Interviewer: The target is a DUF1918 domain-containing protein from Kocuria: MTAPSPTTAPARWILGLSRVAPGDRIEVWEHRKLRCTGTVSQVAPHLGVLWLLEDRTGIPRLATLRDHRLRRCPLRPAA

The starting antibody Fv, numbered sequentially along each chain, is: VH: QVQLQQSGPDVVRPGVSVKISCKGSGYTFKFMIMHWVKQSHAKSLEWIGVIAVLIDKIKYNQKFKGKAAITVDKSSSTAYLELARLTSEDSAIYYCASDTPFSSREYWGQGTSVTVSS VL: DIVLTQSPATLSVTPGDSVSLSCRASQTVYENLHWYQQKSHESPRLLIKYASTLMSGIPSRFSGSGSGTDFTLSINSVETEDFGMYFCQQTSGSTITFGAGTKLELK

Structure prediction before any mutation:
């Protein structure tokens, strides 16, 4: 039996944008398909939208909670 | 290089409407999330509403529903704020403000003074 | 609406003093709290976003701290160019709101 650690929470689906900030790493899912991953550049929590920059291309993408499912990228423990 | 240029001051009679423009110059107007903000004399700033230009998604402060209407003309890179049925309570400086996804900078227009007098 | 209460309303200081400005939210805004400076006859200028992130071009004597409901803007060694109004803003709620401001003025 191991004690829970506050840093071992699994990757979480994003249900509201109030805890999302520029620099956060997220996955954009459409249905059951991962569409892209990137870094948040701009957030409008009151609109339910954000801009991210796609990892490999830097292409700006608009994501919404209405049209997409958003998930934080998993954190990896240091070795 | 991003600039937000607002229309000049307006002095108007009570009961009429006014339309304030905010012209963006720069490459990324369609990527802007554009806000409108009211500043009354000696008072804090009040948020009027916002538009995500790319998808024409608008949200208003409930206080300004029925008073304010936000529109954009993408072909001229211009956002508009229309204020209806003006009273002396609407006398203020009105600002547009925006970010772009390519920059961490926030851009503000120079402000538009609206004076409602009889 | 989330109410932001700024204190003090006025802060009279001598250049070289270090000061702290307070902003308290009526409910948690997490880290969605931003600080603006407004000098006479100018548009607001964003100093700090997300509680503690200093904007490019803003002097390092400005810093921000806090989360949840209690936030502080600190100015280490005030300069004459720093006099003016300071507003906090929250973007967490369904309506964006601002505090009433703190006036920083020469003593």
């Amino acid at each position: 039996m191991t004690a829970p650690s506050p840093t071992t929470a699994p990757a979480r689906w994003i249900l509201g944008l109030s805890r999302v900030a520029p620099g956060d790493r997220i996955e954009v899912w459409e249905h059951r398909k991962l569409r892209c991953t990137g870094t948040v550049s701009q957030v409008a929590p009151h609109l339910g939208v954000l801009w991210l920059l796609e990892d490999r291309t830097g292409i700006p993408r608009l994501a919404t909670l209405r049209d997409h499912r958003l998930r934080r990228c998993p954190l990896r423990p240091a070795a | 290089q991003v600039q937000l240029q607002q229309s000049g001051p307006d002095v108007v009679r009570p009961g009429v409407s006014v339309k304030i423009s905010c012209k963006g110059s720069g490459y990324t107007f369609k990527f802007m999330i554009m806000h409108w903000v009211k500043q009354s004399h000696a008072k804090s700033l009040e948020w009027i509403g916002v538009i995500a230009v790319l998808i024409d998604k608008i949200k208003y402060n409930q206080k300004f529903k029925g008073k304010a209407a936000i529109t954009v003309d993408k072909s001229s890179s211009t956002a508009y704020l229309e204020l209806a049925r003006l009273t002396s309570e609407d006398s203020a400086i009105y600002y547009c403000a925006s970010d772009t996804p390519f920059s961490s900078r926030e851009y503000w227009g120079q402000g538009t003074s609206v004076t409602v007098s009889s | 609406d989330i109410v932001l209460t700024q204190s003090p309303a006025t802060l009279s200081v001598t250049p070289g003093d270090s000061v702290s400005l307070s902003c308290r939210a009526s409910q948690t805004v997490y880290e969605n709290l931003h600080w603006y400076q407004q000098k006479s006859h100018e548009s607001p200028r964003l100093l700090i976003k997300y509680a503690s992130t200093l904007m490019s071009g803003i002097p390092s004597r400005f810093s921000g701290s806090g989360s949840g409901t209690d936030f502080t803007l600190s100015i280490n060694s005030v300069e004459t160019e720093d006099f003016g109004m300071y507003f906090c803003q929250q973007t967490s709620g369904s309506t964006i709101t601002f505090g009433a401001g703190t006036k920083l003025e020469l003593k």

Designer: Every structure and effect here is a computer prediction, not a measurement.

Interviewer: With H: and L: marking the binder's heavy and light chains, and target residues unprefixed, how do you classify H:Ile33 to Phe with L:Ser92 to Ala?

Designer: Affinity-enhancing, by prediction, so this becomes the parent sequence. In CDR-H1, H:Ile33 touches Gln42 and Trp51, and the larger ring also reaches Ala44, Val49 and Leu62. In CDR-L3, L:Ala92 loses a side-chain hydrogen bond to Ser18 but keeps the backbone one. Covering more hydrophobic surface may help, though neither mutation is isolated.

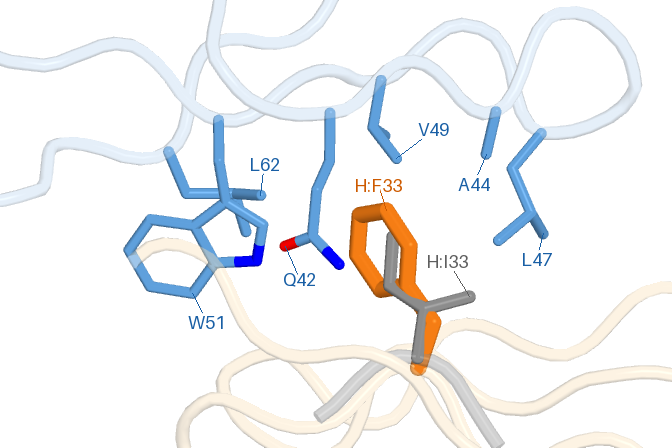
H:Ile33 to Phe, with the old side chain gray, the new one orange, and target residues including Gln42, Val49, Trp51 and Leu62 blue. These views use one predicted model apiece and draw its polar contacts as dashes; the text follows the consensus of the predictions, so the two can differ.

Interviewer: I only have budget for mutants that improve binding. Does H:Val50 to Gln with H:Ala52 to Trp qualify?

Designer: It doesn't; predicted binding falls sharply. In the parent's CDR-H2, H:Val50 rests against Leu47 and H:Ala52 just grazes it. The mutant cannot be placed reliably, so I can only infer that added polarity, added bulk or both suit that leucine poorly.

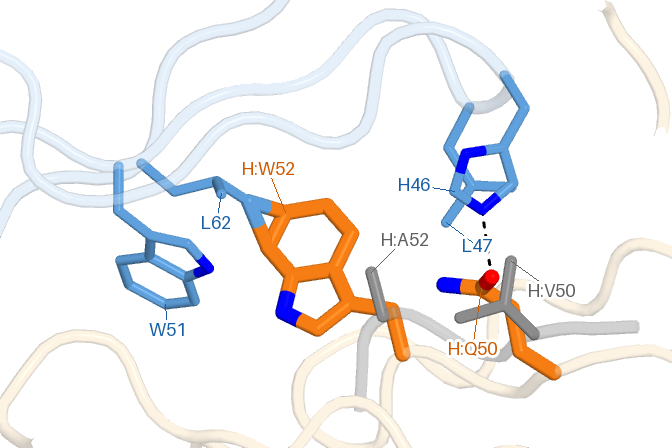
H:Val50 to Gln and H:Ala52 to Trp, with His46, Leu47, Trp51 and Leu62.

Interviewer: What would you expect from H:Thr100 to Ala with L:Ile96 to Arg?

Designer: Expect roughly unchanged binding, so the parent sequence stays. Either residue at H:100, in CDR-H3, only brushes Gln42. L:Arg96 lies against His46 as isoleucine does, perhaps using the hydrocarbon part of its side chain.

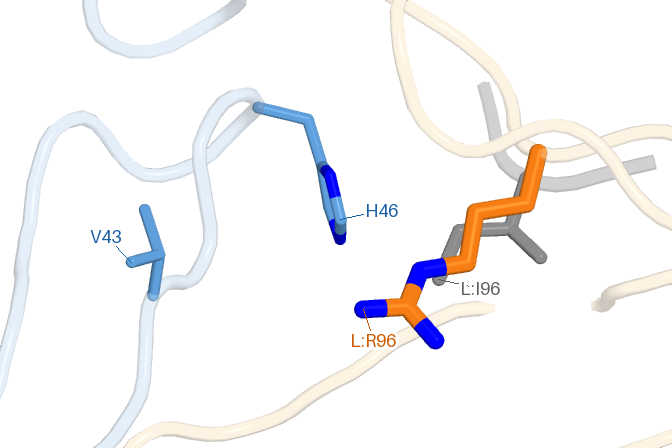
L:Ile96 to Arg, with Val43 and His46.

Interviewer: Does L:Tyr30 to Phe with L:Tyr50 to Ile weaken or strengthen binding?

Designer: It weakens predicted binding. In CDR-L1, L:Phe30 keeps Arg19 but loses Ser18. In CDR-L2, L:Tyr50 covers Ala21 and Pro22, whereas isoleucine finds no lasting contact. Aromatic rings sit well against proline, so that loss is a plausible cause, though either mutation could contribute.

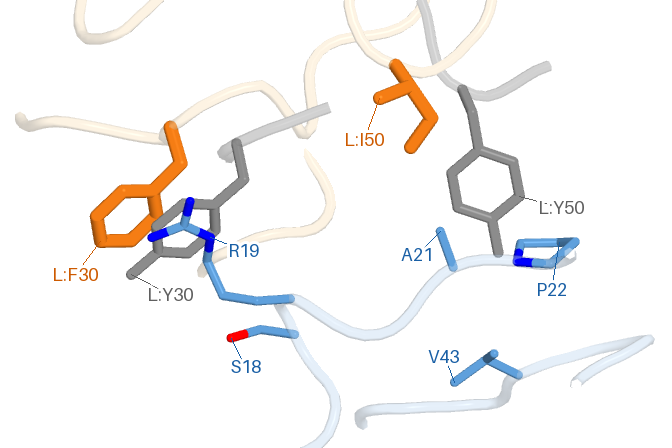
L:Tyr30 to Phe and L:Tyr50 to Ile, with Ser18, Arg19, Ala21 and Pro22.

Interviewer: Classify the mutant combining H:Phe33 to Val and L:Tyr50 to Phe.

Designer: Strongly affinity-reducing, as modelled. The binder shifts on the target: H:Val33 meets Pro60, Arg61 and Leu62, leaving most of the phenylalanine's patch, and L:Phe50 trades Ala21 and Pro22 for Arg35. Valine may be too small to hold the original position, or the tyrosine hydroxyl may matter.

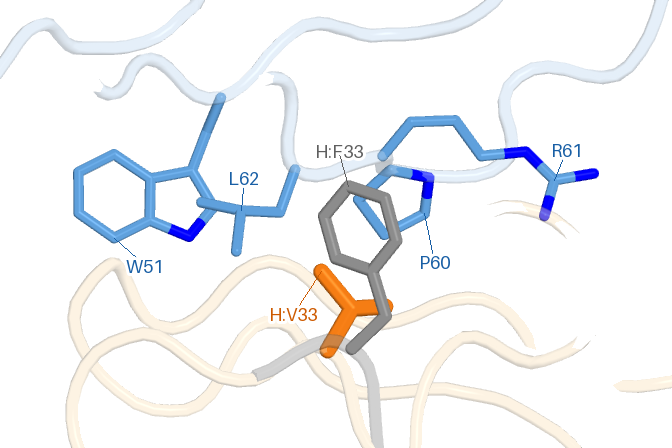
H:Phe33 to Val, with the old binder laid onto the new pose beside Trp51, Pro60, Arg61 and Leu62.

Interviewer: Does H:Phe33 to Asp with H:Ile58 to Leu earn a place in my budget?

Designer: It doesn't; computed binding drops steeply, and no dependable arrangement emerges. H:Ile58 in CDR-H2 hardly reaches Leu47, and leucine is a conservative replacement. I suspect the aspartate more, because burying a charge against Val49, Trp51 and Leu62 would be costly.

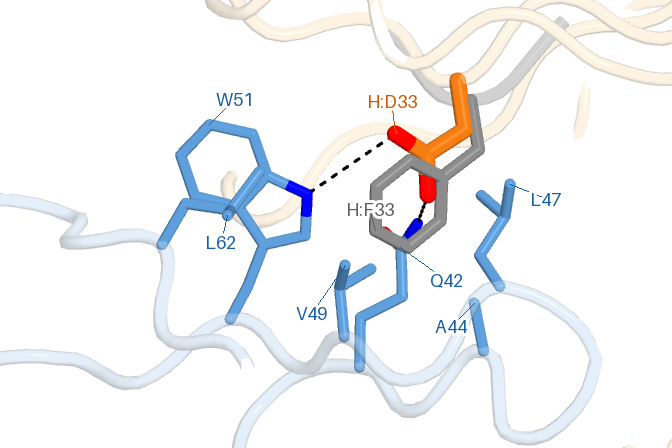
H:Phe33 to Asp, with Gln42, Ala44, Val49, Trp51 and Leu62.

Interviewer: What should I expect from H:Phe102 to Leu with L:Asn32 to Tyr?

Designer: Expect weaker binding, likely. In CDR-H3, H:Phe102 spans Leu53 and Pro60, while leucine reaches only Pro60. In CDR-L1, L:Asn32 hydrogen-bonds to the Ser18 backbone; tyrosine instead leans on Ser18 and bonds to the Val20 backbone. The smaller hydrophobic footprint or the exchanged bond could be responsible.

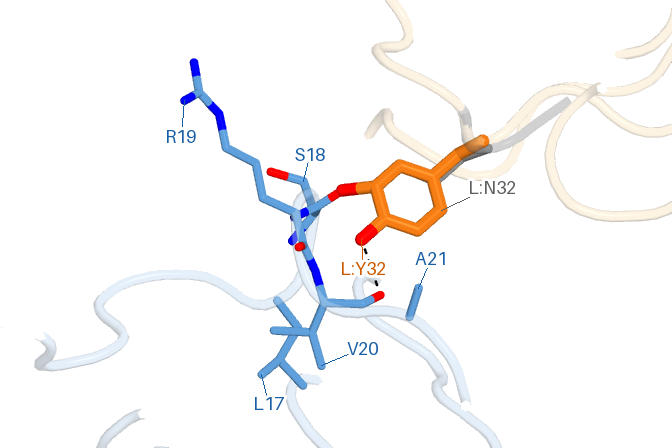
L:Asn32 to Tyr, with Ser18, Arg19 and Val20.

Interviewer: Does H:Phe31 to Tyr with H:Phe33 to Ile strengthen or weaken binding?

Designer: Neither; predicted binding is steady, and the parent sequence stands. H:Tyr31, in CDR-H1, keeps the backbone hydrogen bond and packing with Trp51 and adds Pro60. H:Ile33 retains only Ala44 and Trp51. A gain and a loss may cancel, or both may be small.

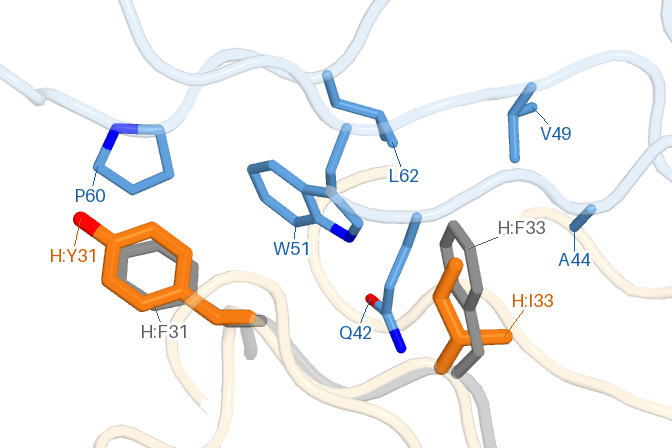
H:Phe31 to Tyr and H:Phe33 to Ile, with Ala44, Trp51, Pro60 and Leu62.

Interviewer: How would you classify H:Phe31 to Tyr with H:Asp99 to Ser?

Designer: Affinity-enhancing in the prediction, and both mutations enter the parent sequence. H:Tyr31 again adds Pro60 to its Trp51 contacts. In CDR-H3, H:Ser99 keeps a side-chain hydrogen bond to Gln42 but lacks the aspartate's packing and backbone bond. A neutral partner for Gln42 may be cheaper to bury, although the tyrosine could equally supply the gain.

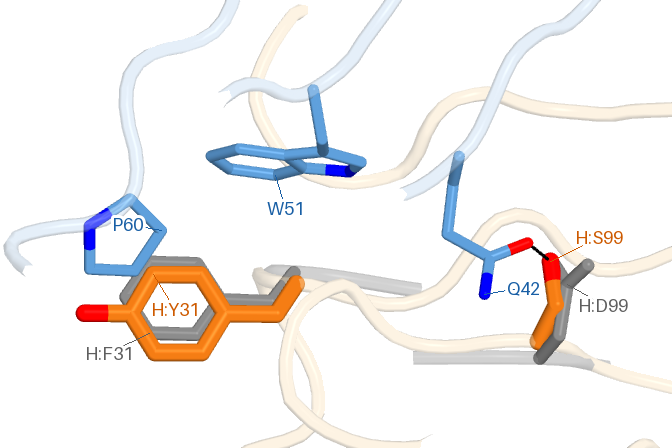
H:Phe31 to Tyr and H:Asp99 to Ser, with Gln42, Trp51 and Pro60.

Interviewer: Does H:Tyr31 to Asp with H:Ser103 to Thr qualify as an improvement?

Designer: It doesn't; modelled binding goes far down. H:Asp31 still touches Trp51 but loses the backbone bond and Pro60. In CDR-H3, H:Thr103 loses serine's backbone bond to Gln42, and H:Thr100 loses its own. A short, charged side chain is probably a poor substitute for the ring, and threonine's branch may disturb its loop.

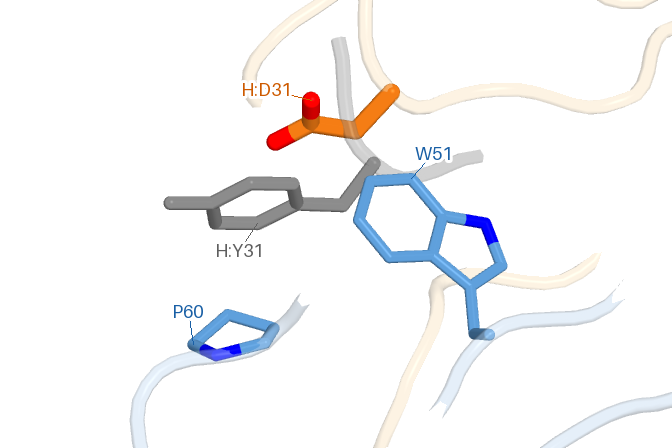
H:Tyr31 to Asp, with Trp51 and Pro60.

Interviewer: What would you expect if H:Phe33 to Tyr and H:Ile55 to Lys were applied?

Designer: Expect much weaker binding, with no trustworthy structure to inspect. Both parent residues touch Leu62, H:Ile55 doing so from CDR-H2. The mutations would bring a hydroxyl and a charge to that nonpolar surface, and either might be unwelcome.

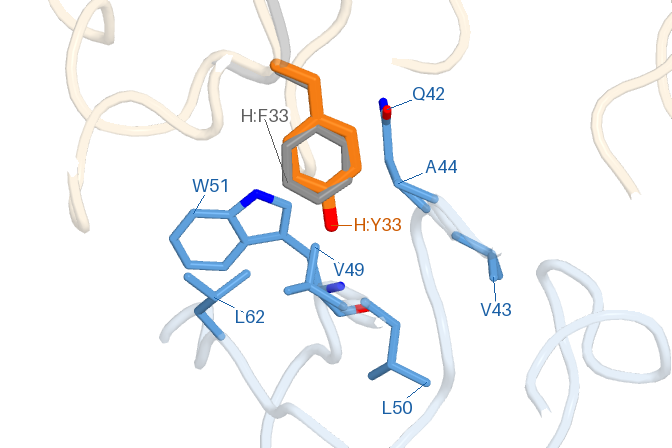
H:Phe33 to Tyr, with Gln42, Ala44, Val49, Trp51 and Leu62.

Interviewer: Does H:Tyr31 to Met with H:Ile55 to Pro weaken or strengthen binding?

Designer: It weakens it, by prediction. H:Met31 preserves both interactions with Trp51 but misses Pro60. H:Pro55 keeps Leu62 and adds Val49, yet H:Phe33 and H:Leu54 both lose Leu62. Proline may reshape CDR-H2, and methionine lacks a flat face to lay against Pro60.

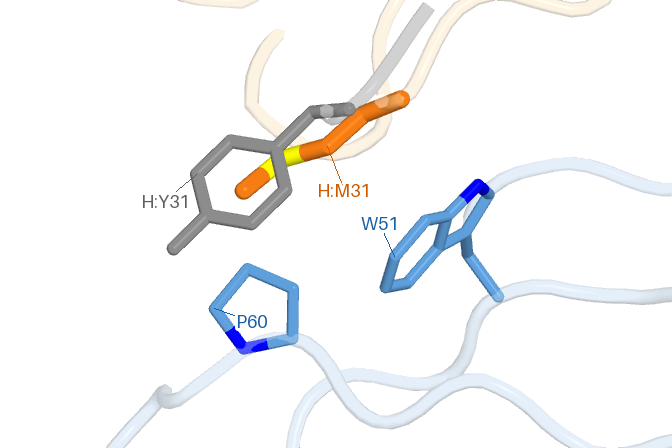
H:Tyr31 to Met, with Trp51 and Pro60.

Interviewer: Which class fits H:Ala52 to Gln with L:Gly93 to Ala?

Designer: Affinity-reducing, by a large predicted margin. H:Gln52 reaches Leu62, where alanine only skims Leu47, and H:Phe33 loses Gln42 and Leu62, which suggests crowding. In CDR-L3, L:Ala93 stays at the fringe of His46 like glycine, while the framework residue H:Trp47 loses that histidine. Either position may need to stay small.

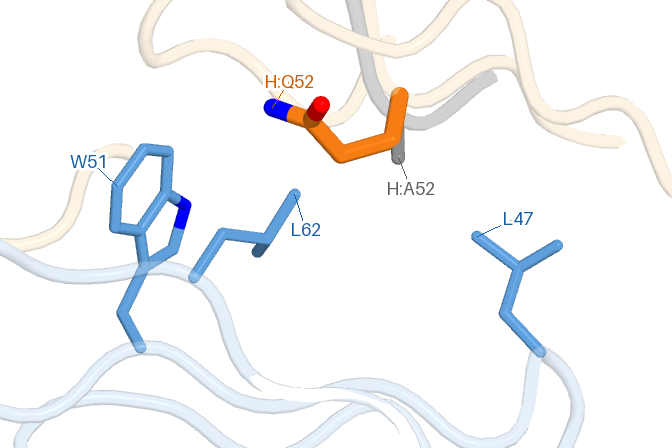
H:Ala52 to Gln, with Leu47, Trp51 and Leu62.

Interviewer: Would H:Phe33 to Tyr with L:Tyr30 to Gln qualify for my budget?

Designer: It wouldn't; predicted binding is far lower, and the binder's placement is uncertain. Glutamine removes the ring lying against Ser18 and Arg19. Still, H:Tyr33 now fares badly with two different partners, suggesting that the patch under H:Phe33 does not accommodate a hydroxyl.

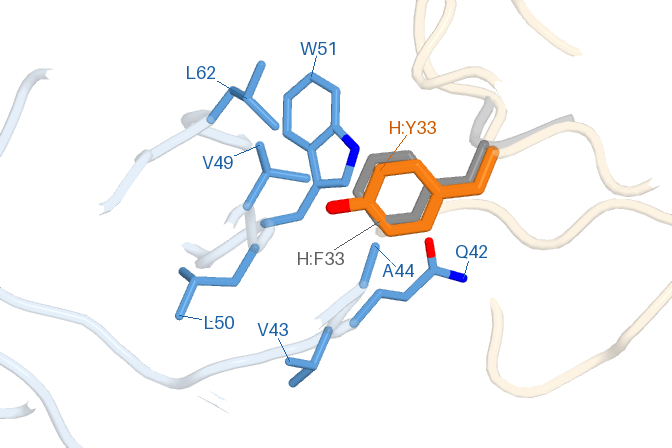
H:Phe33 to Tyr, with Val43, Ala44, Leu50, Trp51 and Leu62.

Interviewer: What do you expect of H:Phe33 to Ile with L:Ile96 to Val?

Designer: Expect about the same binding, so neither is kept. H:Ile33 touches only Gln42 and Trp51, and L:Val96 retains His46. Meanwhile H:His35 gains contact with His46, and H:Lys59 leaves Leu47 to hydrogen-bond to the His46 backbone. Those changes may compensate, but the ring at H:33 is evidently not indispensable.

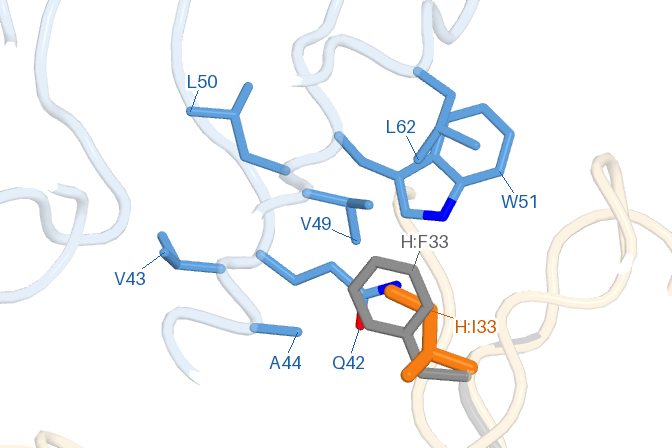
H:Phe33 to Ile, with Gln42, Ala44, Val49, Trp51 and Leu62.

Interviewer: Is binding strengthened or weakened by H:Phe33 to Arg with L:Tyr30 to Phe?

Designer: Greatly weakened, as computed, and no convincing complex emerges. L:Phe30 preserves a ring where tyrosine meets Ser18 and Arg19, whereas arginine would put a long, charged side chain on the mostly hydrophobic patch around Trp51. That seems the likelier cause, echoing the aspartate mutant.

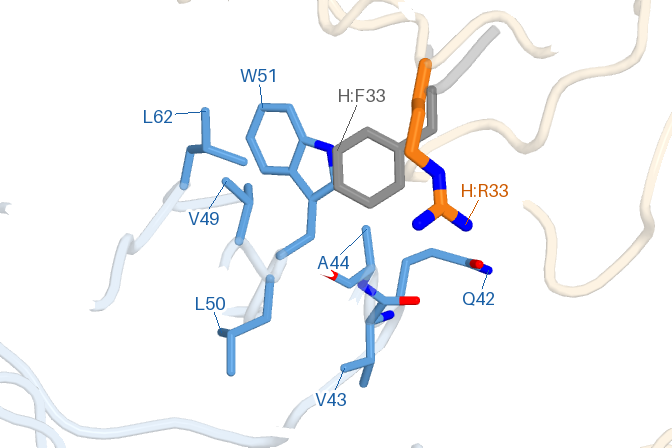
H:Phe33 to Arg, with the mutant laid onto the earlier design's pose beside Gln42, Val49, Trp51 and Leu62.

Interviewer: Classify H:Thr28 to Ala with L:Tyr30 to Trp.

Designer: Predicted to be affinity-enhancing, so both join the parent sequence. Neither residue at H:28, in CDR-H1, makes a persistent target contact. L:Trp30 keeps Arg19 and loses Ser18. A broad indole can pair well with arginine, but the contacts alone don't explain the gain or assign it to either mutation.

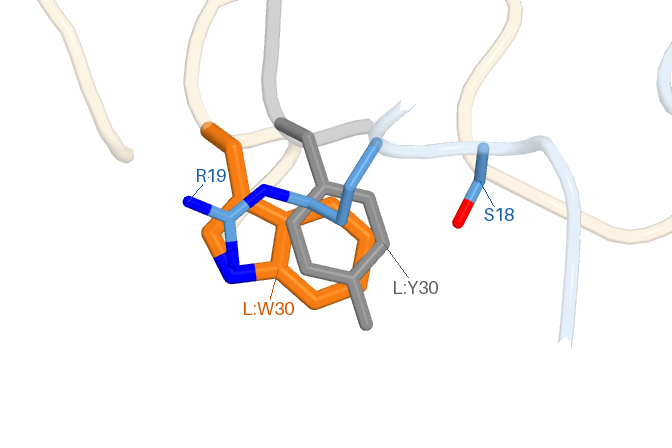
L:Tyr30 to Trp, with Ser18 and Arg19.

Interviewer: On the same budget, does L:Tyr50 to Leu with L:Gly93 to Ala qualify?

Designer: It doesn't; expected binding falls a long way. L:Leu50 keeps Ala21 but loses Pro22. In this parent sequence L:Gly93 makes a backbone hydrogen bond to His46, which alanine loses, and H:Pro101 also loses its backbone bond to Ser41. Both the tyrosine ring and glycine's backbone freedom may matter.

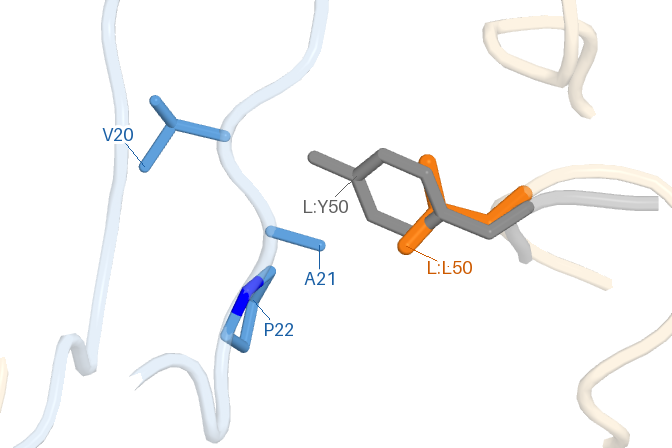
L:Tyr50 to Leu, with Val20, Ala21 and Pro22.

Interviewer: Which design comes out best overall?

Designer: The one carrying H:Thr28 to Ala, H:Phe31 to Tyr, H:Ile33 to Phe, H:Asp99 to Ser, L:Tyr30 to Trp and L:Ser92 to Ala. Its predicted binding is far better than the starting design's, and its interface is modelled with confidence.

Its sequence is: VH: QVQLQQSGPDVVRPGVSVKISCKGSGYAFKYMFMHWVKQSHAKSLEWIGVIAVLIDKIKYNQKFKGKAAITVDKSSSTAYLELARLTSEDSAIYYCASSTPFSSREYWGQGTSVTVSS VL: DIVLTQSPATLSVTPGDSVSLSCRASQTVWENLHWYQQKSHESPRLLIKYASTLMSGIPSRFSGSGSGTDFTLSINSVETEDFGMYFCQQTAGSTITFGAGTKLELK

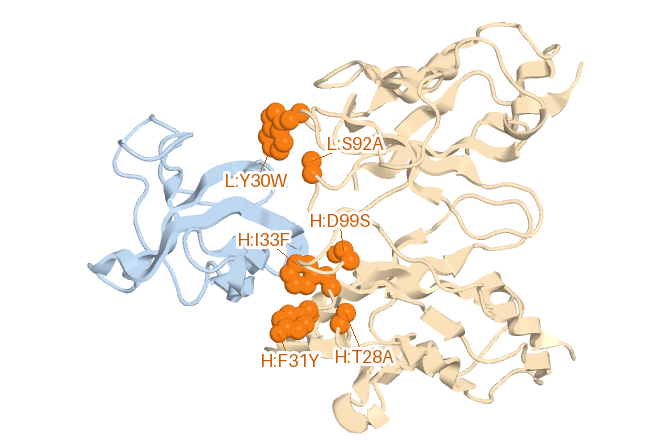
The whole final complex, with the target pale blue, the binder pale orange, and side chains that differ from the start as orange spheres.

Interviewer: What does this target want from a binder?

Designer: The predictions favor hydrophobic cover around Trp51, Pro60 and Leu62. That means an aromatic residue such as tyrosine at H:31 and phenylalanine at H:33, where isoleucine is also tolerated, supported by H:Leu54, H:Ile55, H:Pro101 and H:Phe102. Beside that patch, Ser41 and Gln42 take hydrogen bonds from the CDR-H3 backbone, and Gln42 also pairs with the small, neutral H:Ser99.

On the light chain, they favor tryptophan at L:30 against Arg19, tyrosine at L:50 over Ala21 and Pro22, and asparagine at L:32 bonding to Ser18. Around the helical His46 and Leu47, they favor keeping H:Trp47, H:Val50 and H:Lys57, with small residues at H:52 and L:93. L:96 is more permissive, accepting arginine or valine.

Because the mutations come in pairs, each single-position preference is an inference. With that caution, the predictions argue against charge, tyrosine or valine at H:33, nonaromatic residues at H:31, lysine or proline at H:55, replacing L:Tyr50, and enlarging H:Ala52 or L:Gly93.